Recognizing the edge of a sheet in a YopX domain protein

A tryptophan lies near one end of a target strand whose backbone is open to pairing, with a pair of phenylalanines close by. This site belongs to a YopX protein domain-containing protein, and its partner here is a 64-residue minibinder. The structures and binding outcomes that follow all come from computer prediction, and none is measured.

Target sequence: MREIKFRVWDNLEKAYLKEEDIGIDNLGNVFIFEGYDNNDADLWYARILLDPDNERYVIEQATGMKDENGNEIFVNDIVEMHYFEQYAGPGEVEKTVTGVVSKDSIGCFTRVGDKKYYWLHYLEDAEYYGDTKYNEELELLGNIHENPELLEEEK

Starting binder sequence: MDKETVIELFLQAYEKVKDKPSGEYVFTIKPEDSESKEYLIVTLVVDRDAKEIRLKGIVFEEEN

Predicted structure:
């Protein structure tokens, strides 16, 4: 069974929750499992965060992709996406867009304004060019909460 | 007890208290397939001021 990983932005504290072990239930409730590593522990720290107005916590799912530095990429990260068009022939140049990582029922994509660059259509195996390997897929730049300036057009 | 079991017990108890006022709530859970006389006591704290529900503890007990 594949583990689904999340991070949570706290709009009140203006920070991501520091805990690494976060779950989401069927109703969208955020729970934090802080478990005490004791073989016979009768003390497990866990809590469910209540957000009845749905205005404090922003839940962001991991995409399963990492950048070349091993940083995991989540929904609402800002990435620089390097790609070739599907089935591009010899002589095609690498293309670059910067946008917000998003997800829908089709898959993960880089959103640039109204355009969606679905990763299943644009990202290629890094081994495409002969025997030379390079990562041409995603470079993590920041996220929409901490780095909103990365989405502003140049004055 | 493994993490998945702790999560299941916590969510099971949470469903019983999610609409309850602030307070401490204690639940007894009997393992399905137990010929042992053990049961579990799960304690939750509902804290509406802090806007959270906390797992206070899970304790094994034995029937007499």
């Amino acid at each position: 069974m594949r583990e689904i990983k999340f991070r949570v932005w706290d709009n009140l504290e203006k920070a991501y929750l520091k805990e690494e072990d976060i779950g989401i239930d069927n109703l969208g409730n955020v729970f934090i499992f802080e478990g005490y590593d004791n073989n016979d522990a009768d003390l497990w720290y866990a809590r469910i965060l209540l957000d009845p107005d749905n205005e404090r916590y922003v839940i962001e799912q991991a995409t399963g992709m990492k950048d070349e530095n091993g940083n995991e990429i989540f929904v609402n990260d800002i990435v620089e996406m390097h790609y070739f068009e599907q089935y591009a022939g010899p002589g095609e140049v690498e293309k670059t867009v910067t946008g917000v990582v998003s997800k829908d029922s089709i898959g993960c994509f880089t959103r640039v304004g109204d355009k969606k660059y679905y990763w299943l259509h644009y990202l290629e195996d890094a081994e495409y060019y002969g025997d030379t390997k390079y990562n041409e897929e995603l470079e993590l730049l920041g996220n929409i909460h901490e780095n909103p300036e990365l989405l502003e057009e140049e004055k | 007890m493994d993490k998945e079991t702790v999560i299941e017990l916590f969510l099971q108890a949470y469903e019983k208290v999610k609409d309850k006022p602030s307070g401490e709530y204690v639940f007894t859970i009997k393992p399905e397939d137990s010929e042992s006389k053990e049961y579990l006591i799960v304690t939750l704290v509902v804290d509406r001021d802090a806007k959270e529900i906390r797992l206070k503890g899970i304790v094994f007990e034995e029937e007499n």

At the outset, the binder's third strand pairs with the target backbone at Ala46, Ile48 and Leu50. Its first helix rests on target Phe31, Phe33 and Trp44, and its Lys3 forms a salt bridge with target Asp21. Every swap is made in the binder, and each variant is built on and compared with the incumbent, the best design so far.

With Ile7 to Lys, in the helix, predicted affinity stays about that of the incumbent. The isoleucine rests on target Phe31, whereas the lysine lies against target Phe33 and forms a salt bridge with target Asp21. Binder Arg54 also loses touch with target Arg47. Gains and losses seem to cancel, and the swap is not kept.

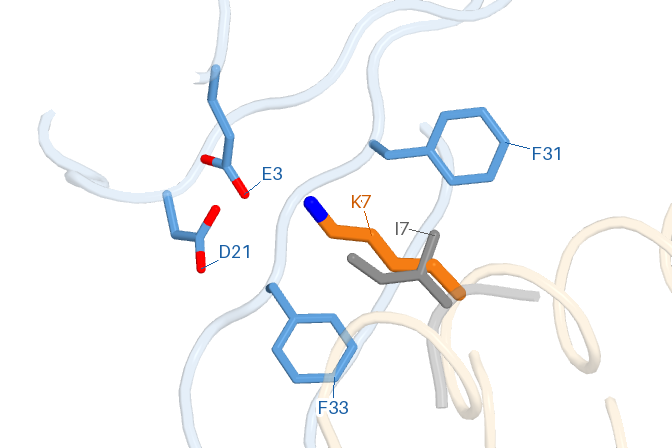
Ile7 to Lys near target Asp21, Phe31 and Phe33, with the old side chain gray, the new one orange and target residues blue. Throughout, dashed lines are the polar contacts of just the one model drawn; only those that persist from model to model count as bonds in the text.

In silico, Leu44 to Ala, in the binder's second strand, should raise affinity greatly. Neither side chain makes steady contact with the target, but binder Phe10 leaves target Arg47 and Ile48 and gains Phe33, Trp44 and Tyr45. A smaller residue plausibly lets the helix settle differently, bringing its ring among the target's aromatics. This variant becomes the incumbent.

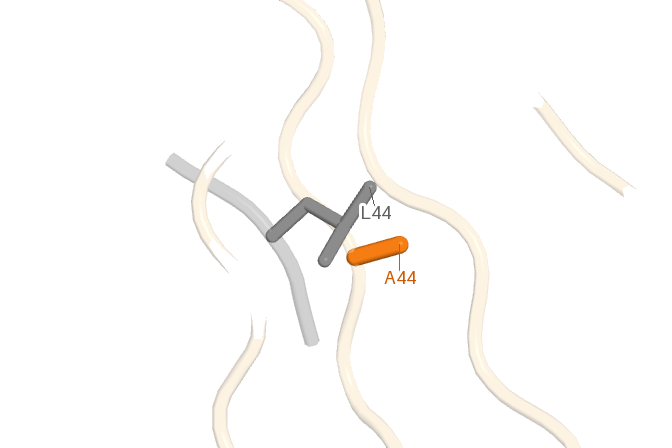
Leu44 to Ala, with no target residue near enough to draw.

Ile7 to Lys, tried on this new background, is likely a wash. Isoleucine here touches target Asp21, Phe31 and Phe33; lysine gives up Phe31 and makes the salt bridge to Asp21. Charge pairing again appears only to repay lost packing, and Ile7 stays.

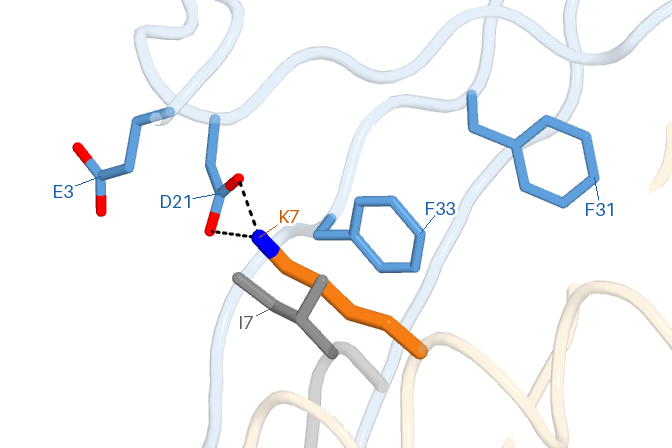
Ile7 to Lys beside target Asp21, Phe31 and Phe33.

Following Leu55 to Ile, in the pairing strand, the binder is expected to hold the target about as tightly as before. Both isomers make the backbone hydrogen bond to target Ala46 and pack against Ala46 and Ile48. Either greasy shape seems to fit, and leucine remains.

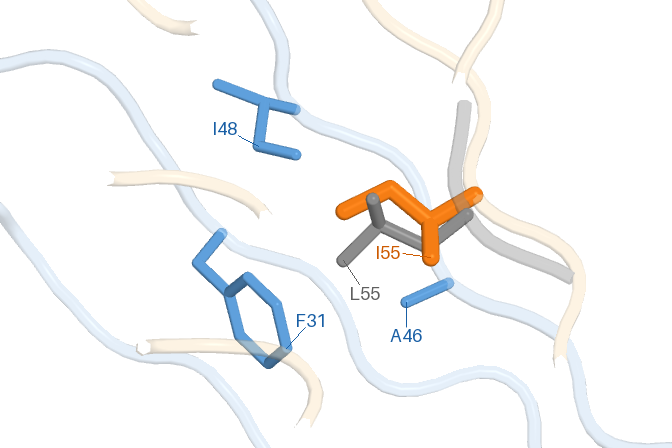
Leu55 to Ile with target Phe31, Ala46 and Ile48.

For Lys3 to Tyr, Leu11 to Tyr, Ile53 to Glu and Val59 to His together, computed affinity falls far below the incumbent's. No reliable bound arrangement emerges. In the incumbent, Lys3 pairs with target Asp21, Leu11 covers target Phe31, Ile53 lies on target Ile48 and Leu50, and Val59 bonds to the backbone of target Asp42. A carboxylate on the greasy Ile48 and Leu50 is a reasonable suspect, but the swaps cannot be judged separately.

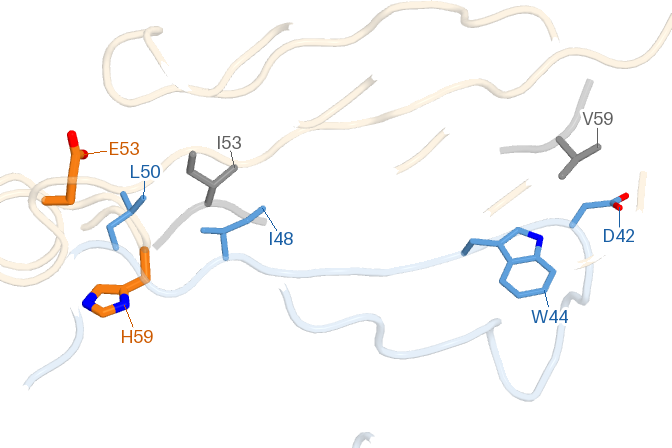
Ile53 to Glu and Val59 to His, laid onto the earlier pose, with target Asp42, Trp44, Ile48 and Leu50.

In the model, Leu55 to Glu should lower affinity sharply. The binder adopts a different pose, in which the glutamate has no steady target contact and the backbone bond to target Ala46 is gone. Since isoleucine is tolerated here, the likely cause is the cost of burying a charge against target Ala46 and Ile48.

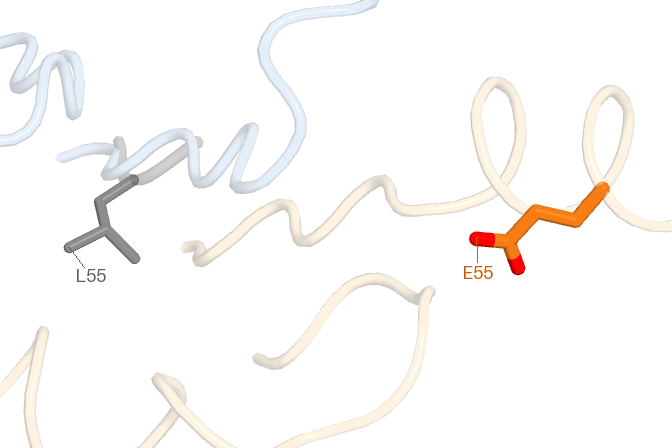
Leu55 to Glu, with the old binder laid onto the new pose and no target residue within drawing range.

Glu15 to Gly, Glu52 to Asp, Arg54 to Leu and Gly57 to His are together likely a major setback. Asp52 gains a salt bridge with target Arg47, and Leu54 removes a positive charge from beside it, both attractive in principle. But His57 only grazes target Trp44, losing the glycine's backbone hydrogen bond, and several helix contacts lapse. Position 15 has no steady target contact, though glycine can weaken a helix. Disrupted strand pairing may contribute, but no swap is isolated.

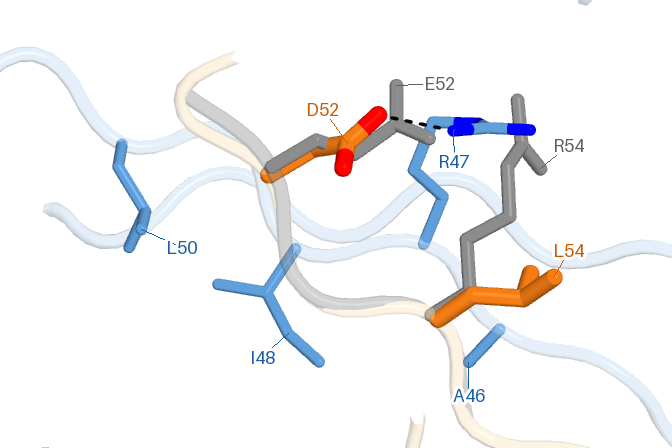
Glu52 to Asp and Arg54 to Leu, with the old binder laid onto the new pose, near target Ala46, Arg47, Ile48 and Leu50.

After Phe10 to Ile, Glu52 to Tyr, Ile53 to Thr and Lys56 to Gln, the binder is predicted to bind far less tightly. The model cannot place it with confidence. The group removes the ring that sits among the target's aromatics, makes position 53 more polar over target Ile48 and Leu50, and replaces the lysine lying on target Leu43 and Tyr45. Any of these could matter; Glu52 hardly touches the target to begin with.

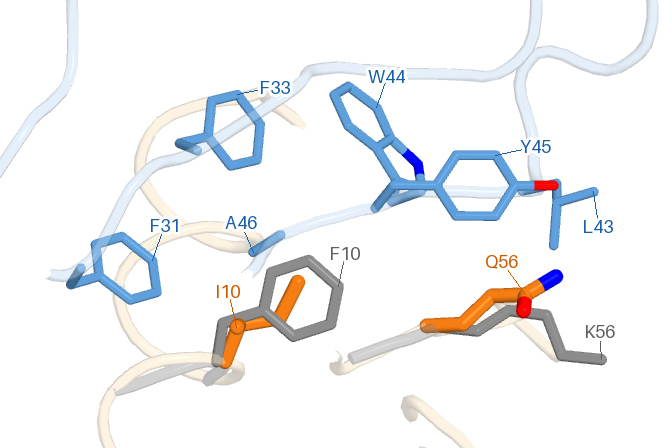
Phe10 to Ile and Lys56 to Gln, laid onto the earlier pose, with target Phe31, Phe33, Leu43, Trp44, Tyr45 and Ala46.

With Lys51 to Val alone, predicted affinity is greatly diminished. The lysine, at the start of the pairing strand, packs on target Leu50 and hydrogen bonds to its backbone; with valine there is no dependable pose. The contacts do not explain so large an effect, although a residue branched next to the backbone may suit the entry to this strand poorly.

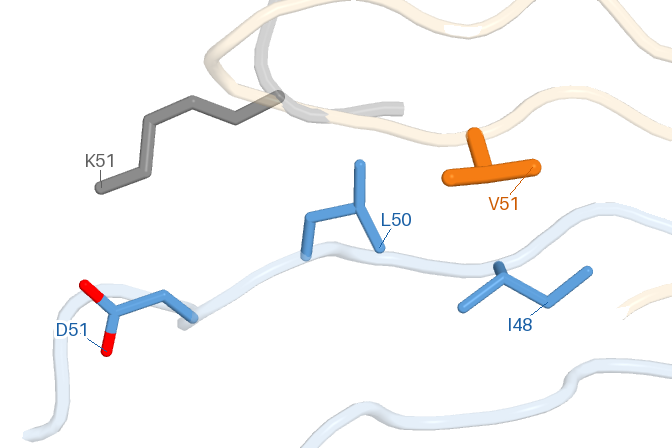
Lys51 to Val, laid onto the earlier pose, near target Ile48, Leu50 and Asp51.

In silico, Glu8 to Ser, Ser22 to Asp, Phe27 to Tyr and Ala44 to Ile should weaken binding substantially. None of these positions contacts the target steadily, yet the pose shifts, and binder Phe10 retreats from target Phe33, Trp44 and Tyr45 to Arg47 and Ile48. This reverses the movement seen with Leu44 to Ala, so renewed bulk at binder position 44 is a plausible, though unproven, cause.

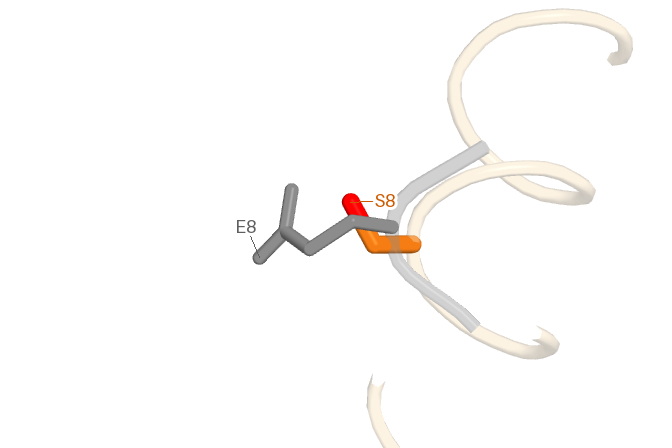
Glu8 to Ser, with the old binder laid onto the new pose and no target residue close enough to show.

Glu8 to Asp probably makes little difference to binding. Neither acid has a steady partner on the target, so shortening this helix side chain leaves the interface much as it is. The incumbent stands.

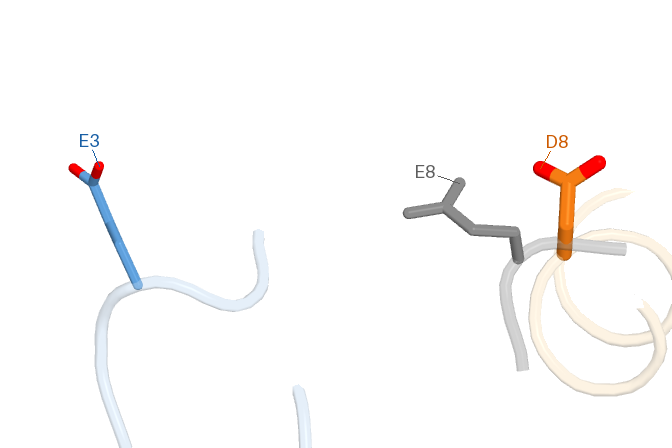
Glu8 to Asp near target Glu3.

Following Tyr14 to Leu, further along the helix, modelled binding is about as tight as the incumbent's. Leucine keeps the packing on target Asp25 and Ile48 but loses the tyrosine's hydrogen bonds to target Asp25 and Asn29. Meanwhile binder Leu11 reaches target Asp25 and binder Lys18 reaches target Leu27. The hydrogen bonds appear replaceable, but the swap is not adopted.

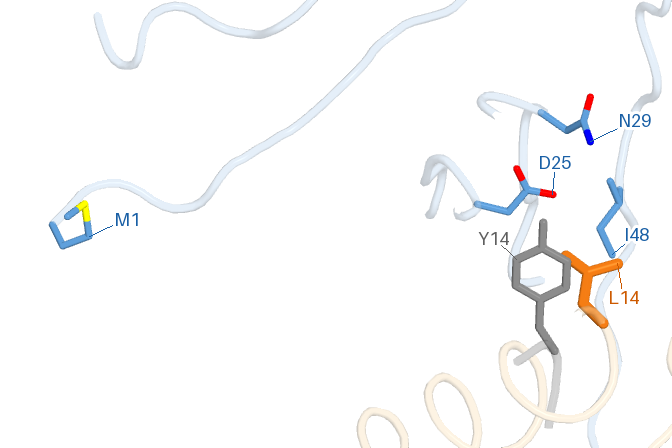
Tyr14 to Leu with target Met1, Asp25, Asn29 and Ile48.

For Tyr14 to Ile, Arg48 to Trp, Lys51 to His and Ile53 to Phe combined, predicted affinity is essentially retained. Ile14 trades the hydrogen bonds for packing on target Phe31 and stays on target Ile48, while Trp48 lies on target Leu50 as the arginine did. His51 and Phe53 preserve their backbone bonds and packing, and His51 adds target Pro52. In this company, at least, position 51 need not be lysine and position 53 accepts a larger hydrophobe. The incumbent is unchanged.

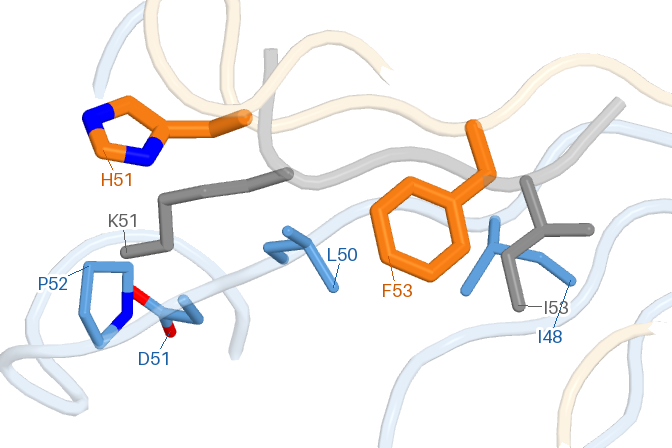
Lys51 to His and Ile53 to Phe with target Ile48, Leu50, Asp51 and Pro52.

By calculation, Glu52 to Gln should not appreciably alter affinity. The glutamate only brushes target Arg47, Ile48 and Leu50, and the neutral glutamine settles against Arg47. A negative charge at this strand position seems unnecessary, though removing it earns no promotion.

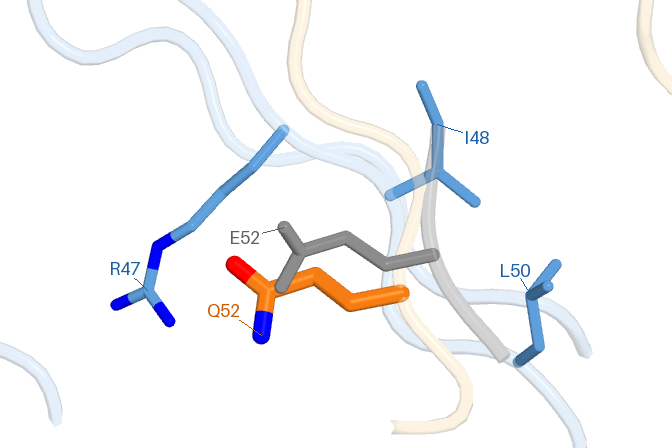
Glu52 to Gln near target Arg47, Ile48 and Leu50.

Met1 to Tyr, Glu8 to Ile, Phe10 to Ala and Leu55 to Ile likely amount to a severe setback. Tyr1 gains a hydrogen bond to target Tyr36 involving the backbone, Ile8 has no steady contact, and Ile55 keeps the strand paired. Ala10, however, scarcely reaches the surface that phenylalanine covers. Because Leu55 to Ile is neutral alone, the missing ring is the leading suspect, although the swaps at positions 1 and 8 are not excluded.

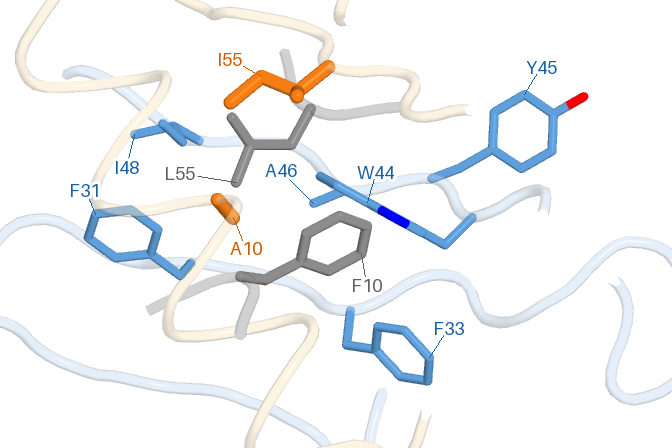
Phe10 to Ala and Leu55 to Ile with target Phe31, Phe33, Trp44, Tyr45, Ala46 and Ile48.

After Glu8 to Gln, the binder is expected to bind much as the incumbent does. The amide, like the acid, makes no lasting contact with the target, which suggests that charge matters little here. Glu8 is retained.

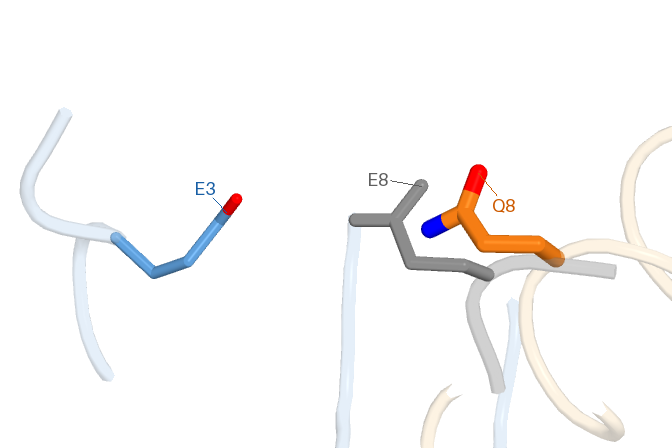
Glu8 to Gln near target Glu3.

With Leu11 to Met, computed affinity holds roughly level. Both side chains rest on target Phe31, and the more flexible methionine apparently supplies equivalent nonpolar cover. Leucine stays in place.

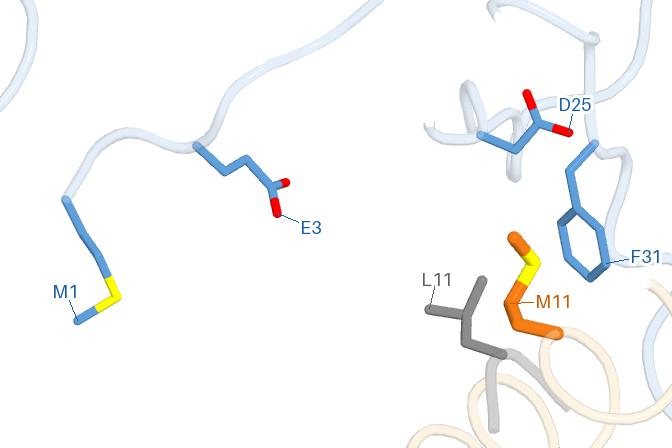
Leu11 to Met with target Met1, Glu3, Asp25 and Phe31.

In silico, Tyr14 to Glu should raise affinity. The glutamate still packs on target Asp25 and Ile48, but it loses the tyrosine's hydrogen bonds and brings a like charge close to Asp25. Binder Lys18 gains target Leu27, while binder Phe10 loses target Phe33. The contacts do not account for the gain, especially as the Lys18 contact also appears with leucine at position 14, without benefit. This variant becomes the incumbent.

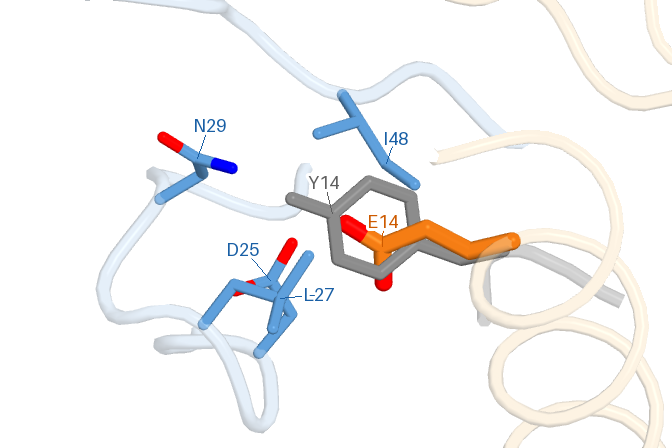
Tyr14 to Glu, with the old binder laid onto the new pose, near target Asp25, Leu27, Asn29 and Ile48.

Ile7 to Lys, Glu14 to Asp, Ile29 to Glu and Glu52 to Lys together are likely an improvement. Lys7 now forms its salt bridge with target Asp21 while keeping both target Phe31 and Phe33. Asp14 sits much as the glutamate did, and Glu29, in the first strand, has no steady target contact. Lys52 gives up the salt bridge that Glu52 makes with target Arg47 in the incumbent. Binder Val6 and Phe10 gain target Phe33, and binder Lys51 gains target Pro52. Fuller aromatic packing may explain the result, but the credit belongs to the group, and all four swaps are kept.

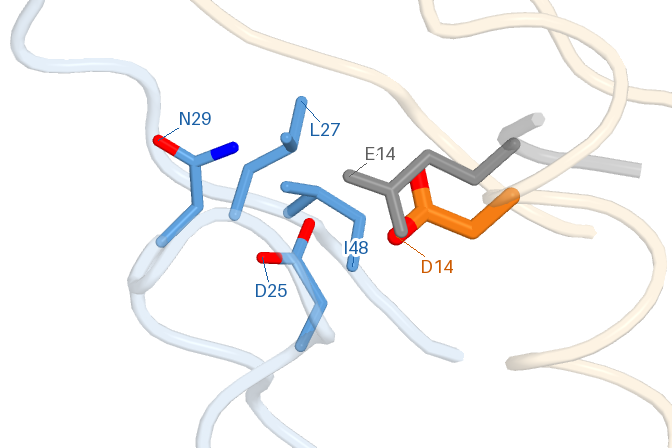
Glu14 to Asp with target Asp25, Leu27, Asn29 and Ile48.

This variant is the best overall, with a confidently modelled interface and predicted binding far stronger than at the start. It carries Lys7, Asp14, Glu29, Ala44 and Lys52.

Final binder sequence: MDKETVKELFLQADEKVKDKPSGEYVFTEKPEDSESKEYLIVTAVVDRDAKKIRLKGIVFEEEN

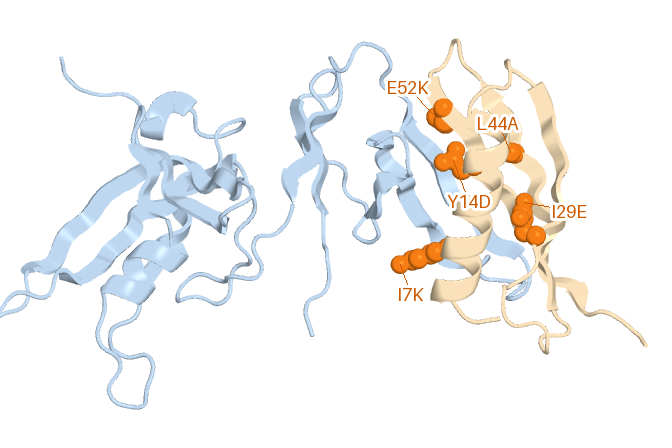
The whole final complex, with the target pale blue, the binder pale orange and side chains that differ from the start as orange spheres.

The predictions favor a binder that extends the target's sheet and covers its aromatic patch. Binder positions 51, 53, 55, 57 and 59 pair with the backbone of target Leu50, Ile48, Ala46, Trp44 and Asp42, respectively. Binder position 55 wants leucine or isoleucine, position 53 appears to want a sizeable hydrophobe, and lysine at 51 and glycine at 57 are the safest choices. On the helix, the models favor Phe10 among target Phe31, Phe33, Trp44 and Tyr45, supported by a small residue at binder position 44 and by leucine or methionine at 11. Lysines at 3 and 7 complement target Asp21, although Lys7 alone brings no predicted gain. An acid is favored at binder position 14 for reasons that remain unclear, while positions 8 and 52 tolerate some polar alternatives. The clearest things to avoid are glutamate at 55 and valine at 51 and, on less direct evidence, bulk at 44, a polar residue at 53 and loss of the ring at 10.